User: The target is a bacterial multi-ubiquitin domain-containing protein.

Target sequence: MNDEIEDVKDAIRSGRDVREHGPYLIQVGNDQLEYRPVKLEDPVPTGRQILEAAGYRPIEEHVVFQVLLSGLLEELRPDETTDLRTRGVEAFLIFRSDRSFRFELDGRIFEWGGTRISGLTLKKLAAVDLATYGVWLEVHRGEDQRIGDQELFDLSRPGVERFFTGIVETTEG

Starting binder sequence: ETLDERAYRAARTPEEKQAVVERFEKREAHFLSMLPYFAERMAEFAAEGDPGGLARAQGRFLFNRRVYVKSKAFLEREAQ

In silico complex, binder last:
């Protein structure tokens, strides 16, 4: 059973080489960073192949991002290949979108495939403890706006939004 | 009382107490990695002539530092 399918995420986390031939198990997530396993045969799939394997239709209405070991995201175009055996890509995200958006989070620039993003998702991208951290939008010449975990922020307006995380304490409140 | 202090006091086993320490150590690493970001942002507000933005950025930094320092001092005392 386990020997029949190569789990790419497990290989990366374990520090072992990814098998030269499939089948492979990759992690495919949505715009809330909720992942599920998807099976692939090709060690060097295209973005199109990943969309097809994950069951996304129509292909042209979706965009694929690679989740790098740094935690940053990099778009994978439909005809562009990625080599699962390099251990440089931990997972994939799929968005129903025709463009990408940029924002800053804790000083790092992220690309994102959706028009909106939740506070909880921002905290997941920042890799902070979800229970003890909050996330804020920096407001020019105003009080910074706390983004609640379930609150959706619209990224479609011009500019690059600046988000930051910080510890939320109850000792004075 | 910080959340670290509360969690440590509530822990019933050495393993649970160690988990609190390890979680704090991850937060310590994150806070320390953010120091250049805090400094850069404050400098940018100062350069833009935005004293309100500077004050708020300073307040965020100082609050996070205060929580960090308080938890660290507590856990160091508990390790004696």
């Amino acid at each position: 059973m386990n020997d029949e399918i190569e789990d790419v995420k497990d290989a990366i986390r374990s520090g072992r080489d990814v098998r030269e031939h499939g089948p492979y198990l990759i992690q495919v997530g949505n715009d809330q960073l909720e992942y599920r396993p998807v099976k692939l045969e090709d060690p060097v799939p295209t973005g199109r192949q990943i969309l097809e394997a994950a069951g996304y239709r129509p292909i042209e209405e979706h965009v694929v991002f690679q989740v790098l070991l740094s935690g940053l995201l990099e778009e994978l175009r439909p005809d562009e290949t990625t080599d699962l055996r390099t251990r440089g890509v931990e997972a994939f995200l799929i968005f129903r979108s025709d463009r990408s958006f940029r924002f800053e989070l804790d000083g790092r620039i992220f690309e994102w495939g959706g028009t909106r993003i939740s506070g909880l998702t921002l905290k997941k991208l920042a890799a902070v403890d979800l229970a003890t951290y909050g996330v804020w939008l920096e407001v020019h010449r105003g009080e910074d706006q706390r983004i609640g975990d379930q609150e959706l922020f619209d990224l479609s307006r011009p500019g690059v939004e600046r988000f930051f995380t910080g510890i939320v304490e109850t000792t004075e409140g | 009382e910080t959340l670290d202090e509360r969690a440590y006091r509530a822990a019933r086993t050495p393993e649970e107490k160690q988990a609190v320490v390890e979680r704090f150590e991850k937060r310590e690493a994150h806070f320390l990695s953010m120091l250049p970001y805090f400094a850069e942002r404050m400098a940018e507000f100062a350069a833009e002539g935005d004293p309100g933005g500077l004050a708020r950025a300073q307040g965020r930094f100082l609050f996070n530092r205060r929580v960090y320092v308080k938890s660290k001092a507590f856990l160091e005392r508990e390790a004696q």

All structures and binding effects here come from calculation rather than measurement. What happens on changing the binder's arginine 56 to asparagine?

Model: Predicted binding is reduced. Arg56, in helix 3, rests against the target's Gly142 and hydrogen-bonds to its backbone. Asparagine may be too short to do this, though the mutant cannot be placed reliably on the target.

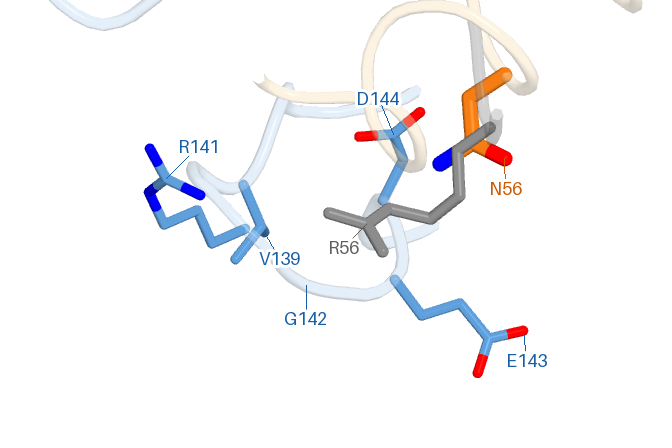
Arginine 56 to asparagine, with the old side chain gray, the new one orange, and target residues including Gly142 blue. Dashes in these pictures mark polar contacts in a single prediction; the description keeps to bonds found in a majority of the models.

User: What about arginine 23 to glutamate with glutamate 44 to leucine?

Model: The calculation disfavors the pair. In helix 2, Arg23 grazes the target's Asp129, and Glu44 forms a salt bridge with its Arg162. Repulsion from Asp129 or loss of the bridge could be responsible, but the new geometry is uncertain.

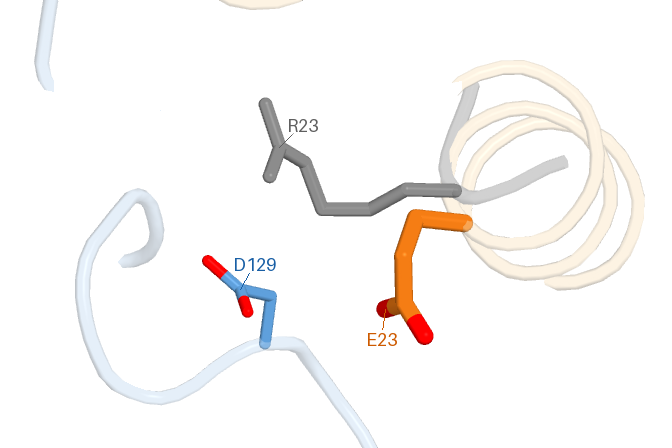
Arginine 23 to glutamate, with target Asp129.

User: And glutamate 1 to leucine with methionine 34 to alanine?

Model: The modelled interaction gets much weaker. The terminal Glu1 only brushes the target's Glu169 and Thr171, while Met34 in helix 2 lies against its Asp106. Alanine may leave a gap, but no dependable complex emerges and the changes cannot be separated.

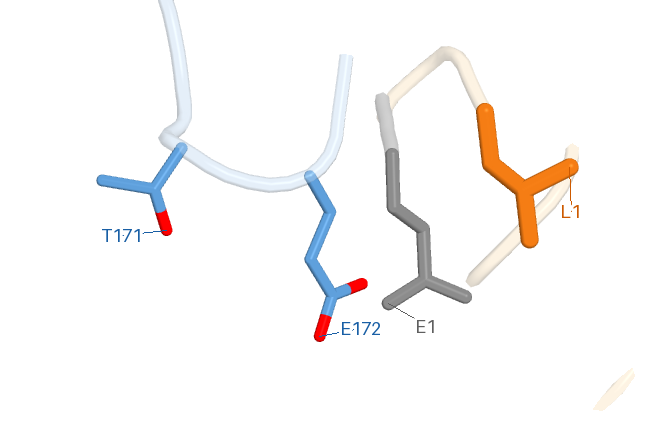
Glutamate 1 to leucine, with target Thr171 and Glu172.

User: How does methionine 34 to arginine fare?

Model: It is computed to be strongly unfavorable, with no clear binding arrangement. Arginine might seem a natural partner for the target's Asp106, but the spot methionine occupies may not accommodate a longer, charged side chain.

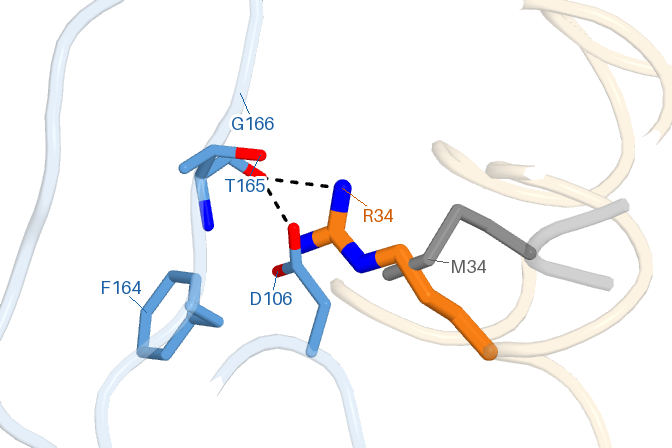
Methionine 34 to arginine, with target Asp106, Phe164 and Thr165.

User: What does arginine 60 to glutamate do?

Model: Predicted binding is greatly reduced. Arg60, in helix 3, leans on the target's Phe164. The mutant's placement is unreliable, but a negative charge plausibly sits poorly beside that ring and the target's nearby Asp144.

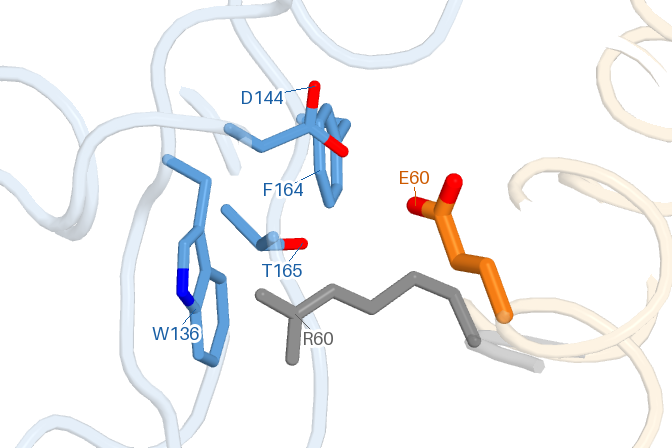
Arginine 60 to glutamate, with target Asp144 and Phe164.

User: And glutamate 40 to arginine?

Model: Predicted binding is improved, and this mutant replaces the starting design as the baseline. Glu40, in helix 2, has no lasting target contact, and arginine just reaches the target's Gly107. So light a touch explains little, though a positive charge may better suit the target's nearby Glu104.

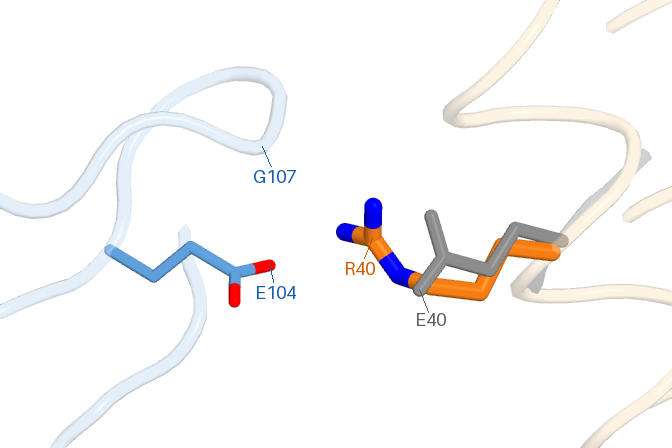
Glutamate 40 to arginine, with target Glu104 and Gly107.

User: What about histidine 30 to serine with arginine 41 to asparagine?

Model: This mutant is far inferior by the score. In helix 2, His30 hydrogen-bonds to the target's Asp106 and touches its Val128. Arg41 forms a salt bridge with the target's Glu138, while lying against its like-charged Arg162. The shorter replacements probably give up these contacts, though their positions are uncertain.

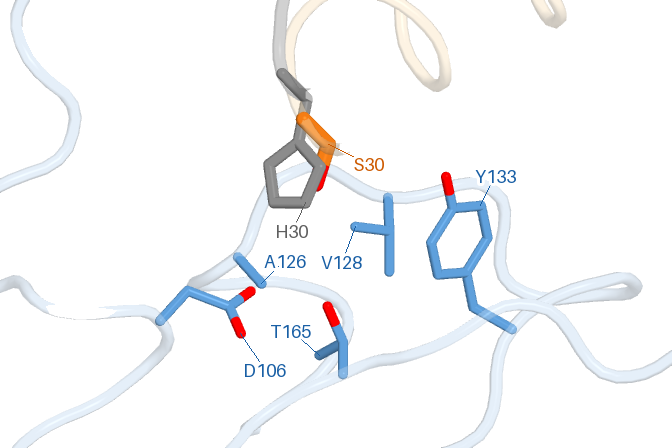
Histidine 30 to serine, with target Asp106, Val128 and Tyr133.

User: How does phenylalanine 63 to isoleucine compare?

Model: The calculation strongly disfavors it. In helix 3, a glancing contact with the target's Ile167 gives way to one with its Glu169, and the binder's Asp50 leaves the target's Arg141. These small differences do not explain so large an effect.

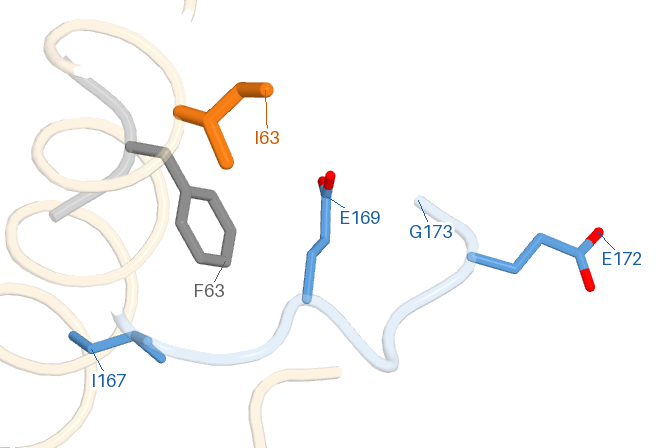
Phenylalanine 63 to isoleucine, with target Ile167 and Glu169.

User: And histidine 30 to arginine with phenylalanine 63 to methionine?

Model: The modelled interaction gets weaker. Arg30 keeps contact with the target's Val128, forms a salt bridge with its Asp106 and hydrogen-bonds to its Ala126 backbone. Met63 skims the target's Glu169 instead of Ile167. The contacts look reasonable and leave the decline unexplained.

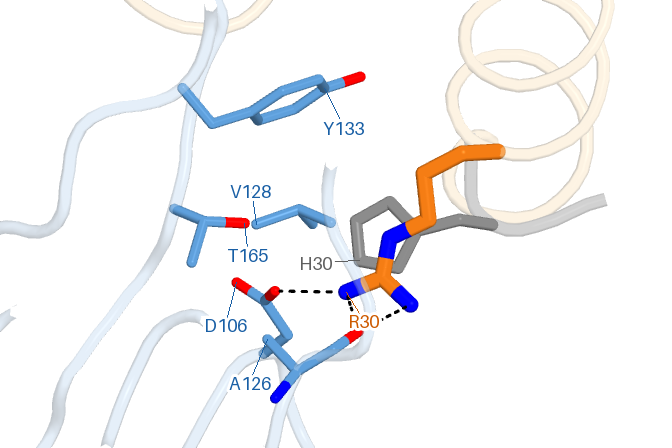
Histidine 30 to arginine, with target Asp106, Ala126 and Val128.

User: What happens with methionine 34 to phenylalanine?

Model: Predicted binding is sharply reduced. Both side chains sit against the target's Asp106, so the difference may be shape, with a rigid ring fitting less well than flexible methionine.

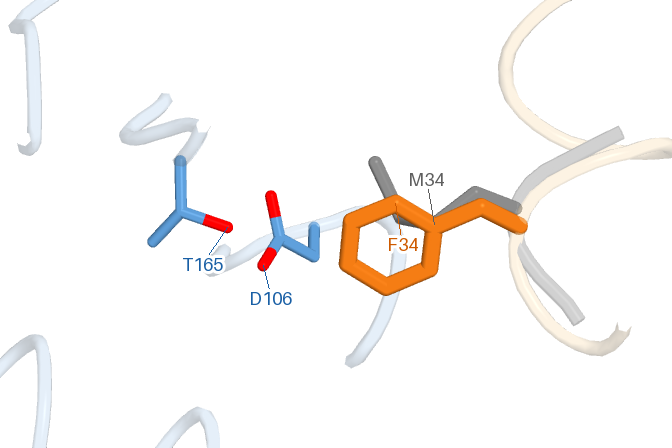
Methionine 34 to phenylalanine, with target Asp106 and Thr165.

User: And phenylalanine 45 to isoleucine?

Model: The change is computed to be unfavorable. This helix 2 position loses its faint contact with the target's Glu138, which gains a salt bridge to the binder's Arg60. Meanwhile, the bridge between binder Glu44 and target Arg162 disappears, suggesting that the ring helps organize neighboring charges.

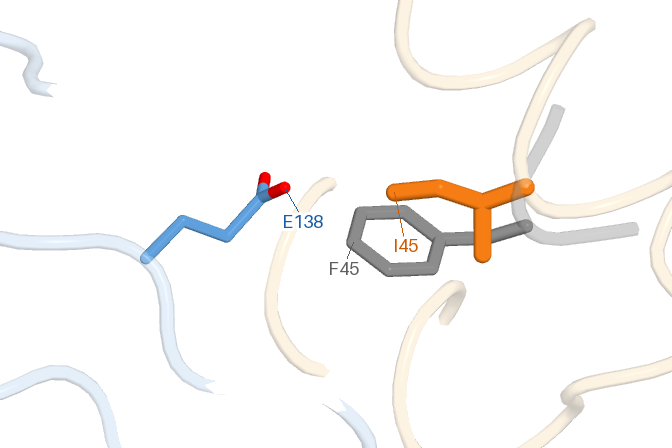
Phenylalanine 45 to isoleucine, with target Glu138.

User: What about arginine 27 to phenylalanine?

Model: The modelled interaction gets stronger, and Phe27 joins Arg40 in the baseline. From helix 2, arginine lies against the target's Tyr133, whereas phenylalanine meets both Tyr133 and Ile167. An uncharged ring likely suits this aromatic and aliphatic patch better.

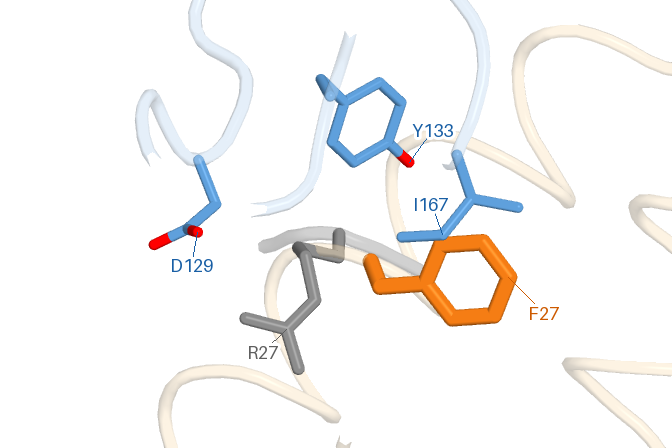
Arginine 27 to phenylalanine, with target Tyr133 and Ile167.

User: How about lysine 26 to valine with methionine 34 to leucine?

Model: The pair is inferior by the score. Lys26, in helix 2, rests on the target's Val128, while valine only grazes its Ala127. Leu34 still meets the target's Asp106, but the binder's Leu3, His30 and Asn64 lose contacts with target Thr170, Tyr133 and Ile167, respectively. Either change could be unsettling the fit.

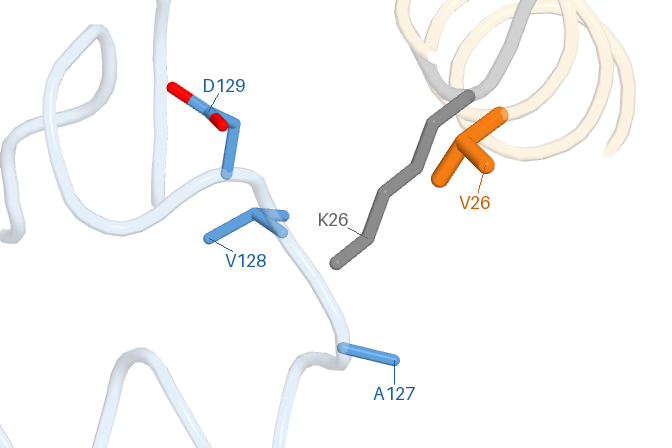
Lysine 26 to valine, with target Ala127 and Val128.

User: And arginine 60 to valine with asparagine 64 to glutamine?

Model: The calculation favors this pair, and both enter the baseline. Val60 stays against the target's Phe164 but gives up the salt bridge Arg60 now makes with its Asp144. Gln64, also in helix 3, keeps asparagine's hydrogen bond to the target's Ile167 backbone and adds packing against Gly166 and Ile167.

Elsewhere, the binder's Tyr37 shifts from the target's Asp106 to hydrogen-bond with its Glu138, while binder Arg23 and His30 each give up a contact. Closer packing may outweigh the losses, but neither change can be credited alone.

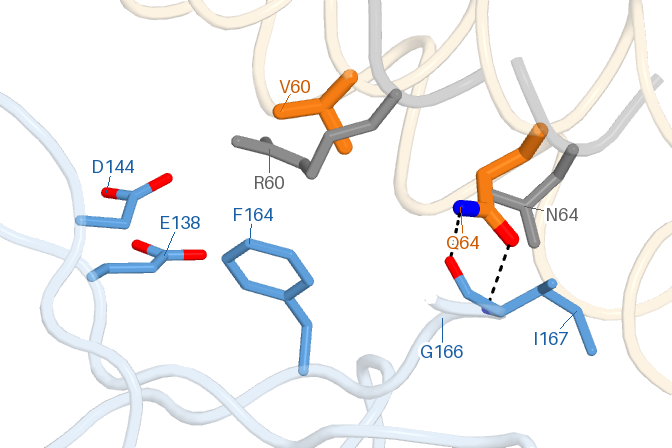
Arginine 60 to valine and asparagine 64 to glutamine, with target Phe164, Gly166 and Ile167.

User: What about methionine 34 to glutamine with arginine 40 to histidine?

Model: Predicted binding is greatly reduced. Gln34 stays against the target's Asp106, adding hydrogen bonds to it and to the target's Thr165 backbone. His40 hardly reaches the target's Arg162 and lacks the salt bridge Arg40 now forms with its Glu104. That loss, or the cost of burying a polar amide, may outweigh the new bonds.

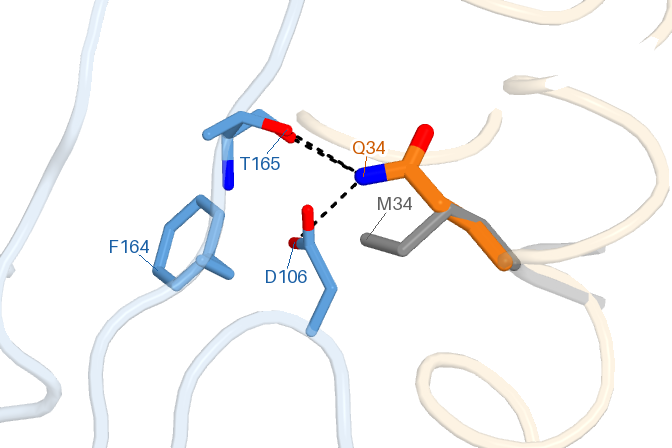
Methionine 34 to glutamine, with target Asp106 and Thr165.

User: And arginine 23 to lysine?

Model: Predicted binding is essentially unchanged, so the baseline keeps arginine. Both residues lie against the target's Asp129. Lysine adds a salt bridge there, and binder Glu48 gains a hydrogen bond to target His140, but competition from water may leave little net benefit.

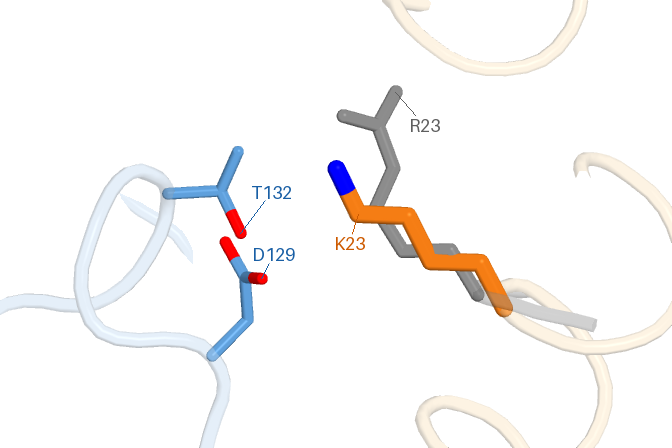
Arginine 23 to lysine, with target Asp129 and Thr132.

User: Which design comes out best, and what does this target want from a binder?

Model: The best combines arginine 27 to phenylalanine, glutamate 40 to arginine, arginine 60 to valine and asparagine 64 to glutamine. Its predicted binding is greatly improved over the start.

Final sequence: ETLDERAYRAARTPEEKQAVVERFEKFEAHFLSMLPYFARRMAEFAAEGDPGGLARAQGVFLFQRRVYVKSKAFLEREAQ

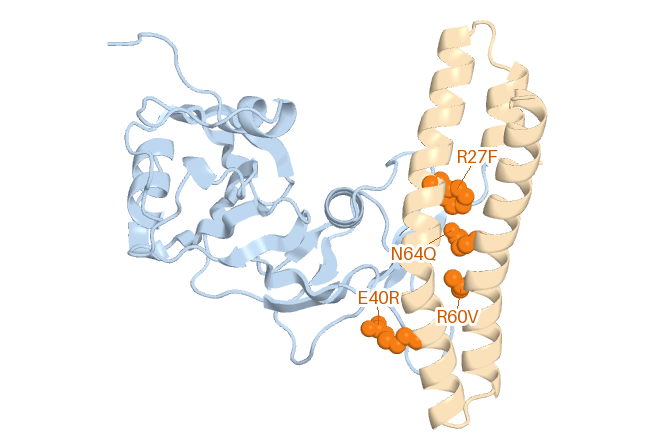
The final complex, with the target pale blue, the binder pale orange and the changed side chains as orange spheres.

The predictions favor covering the target's Tyr133, Phe164 and Ile167, using an aromatic ring at binder position 27 and valine at 60 together with glutamine at 64. Around these, they favor matched polar partners: binder Arg40 with target Glu104, Arg41 with Glu138 and Asp144, Glu44 with Arg162, His30 with Asp106, and a long Arg56 reaching the Gly142 backbone.

They also favor keeping the binder's flexible Met34, along with Phe45 and Phe63 despite their sparse contacts. The changes to avoid, by these calculations, are arginine or phenylalanine at 34, a negative charge at 60, a short amide at 56, and isoleucine at 45 or 63.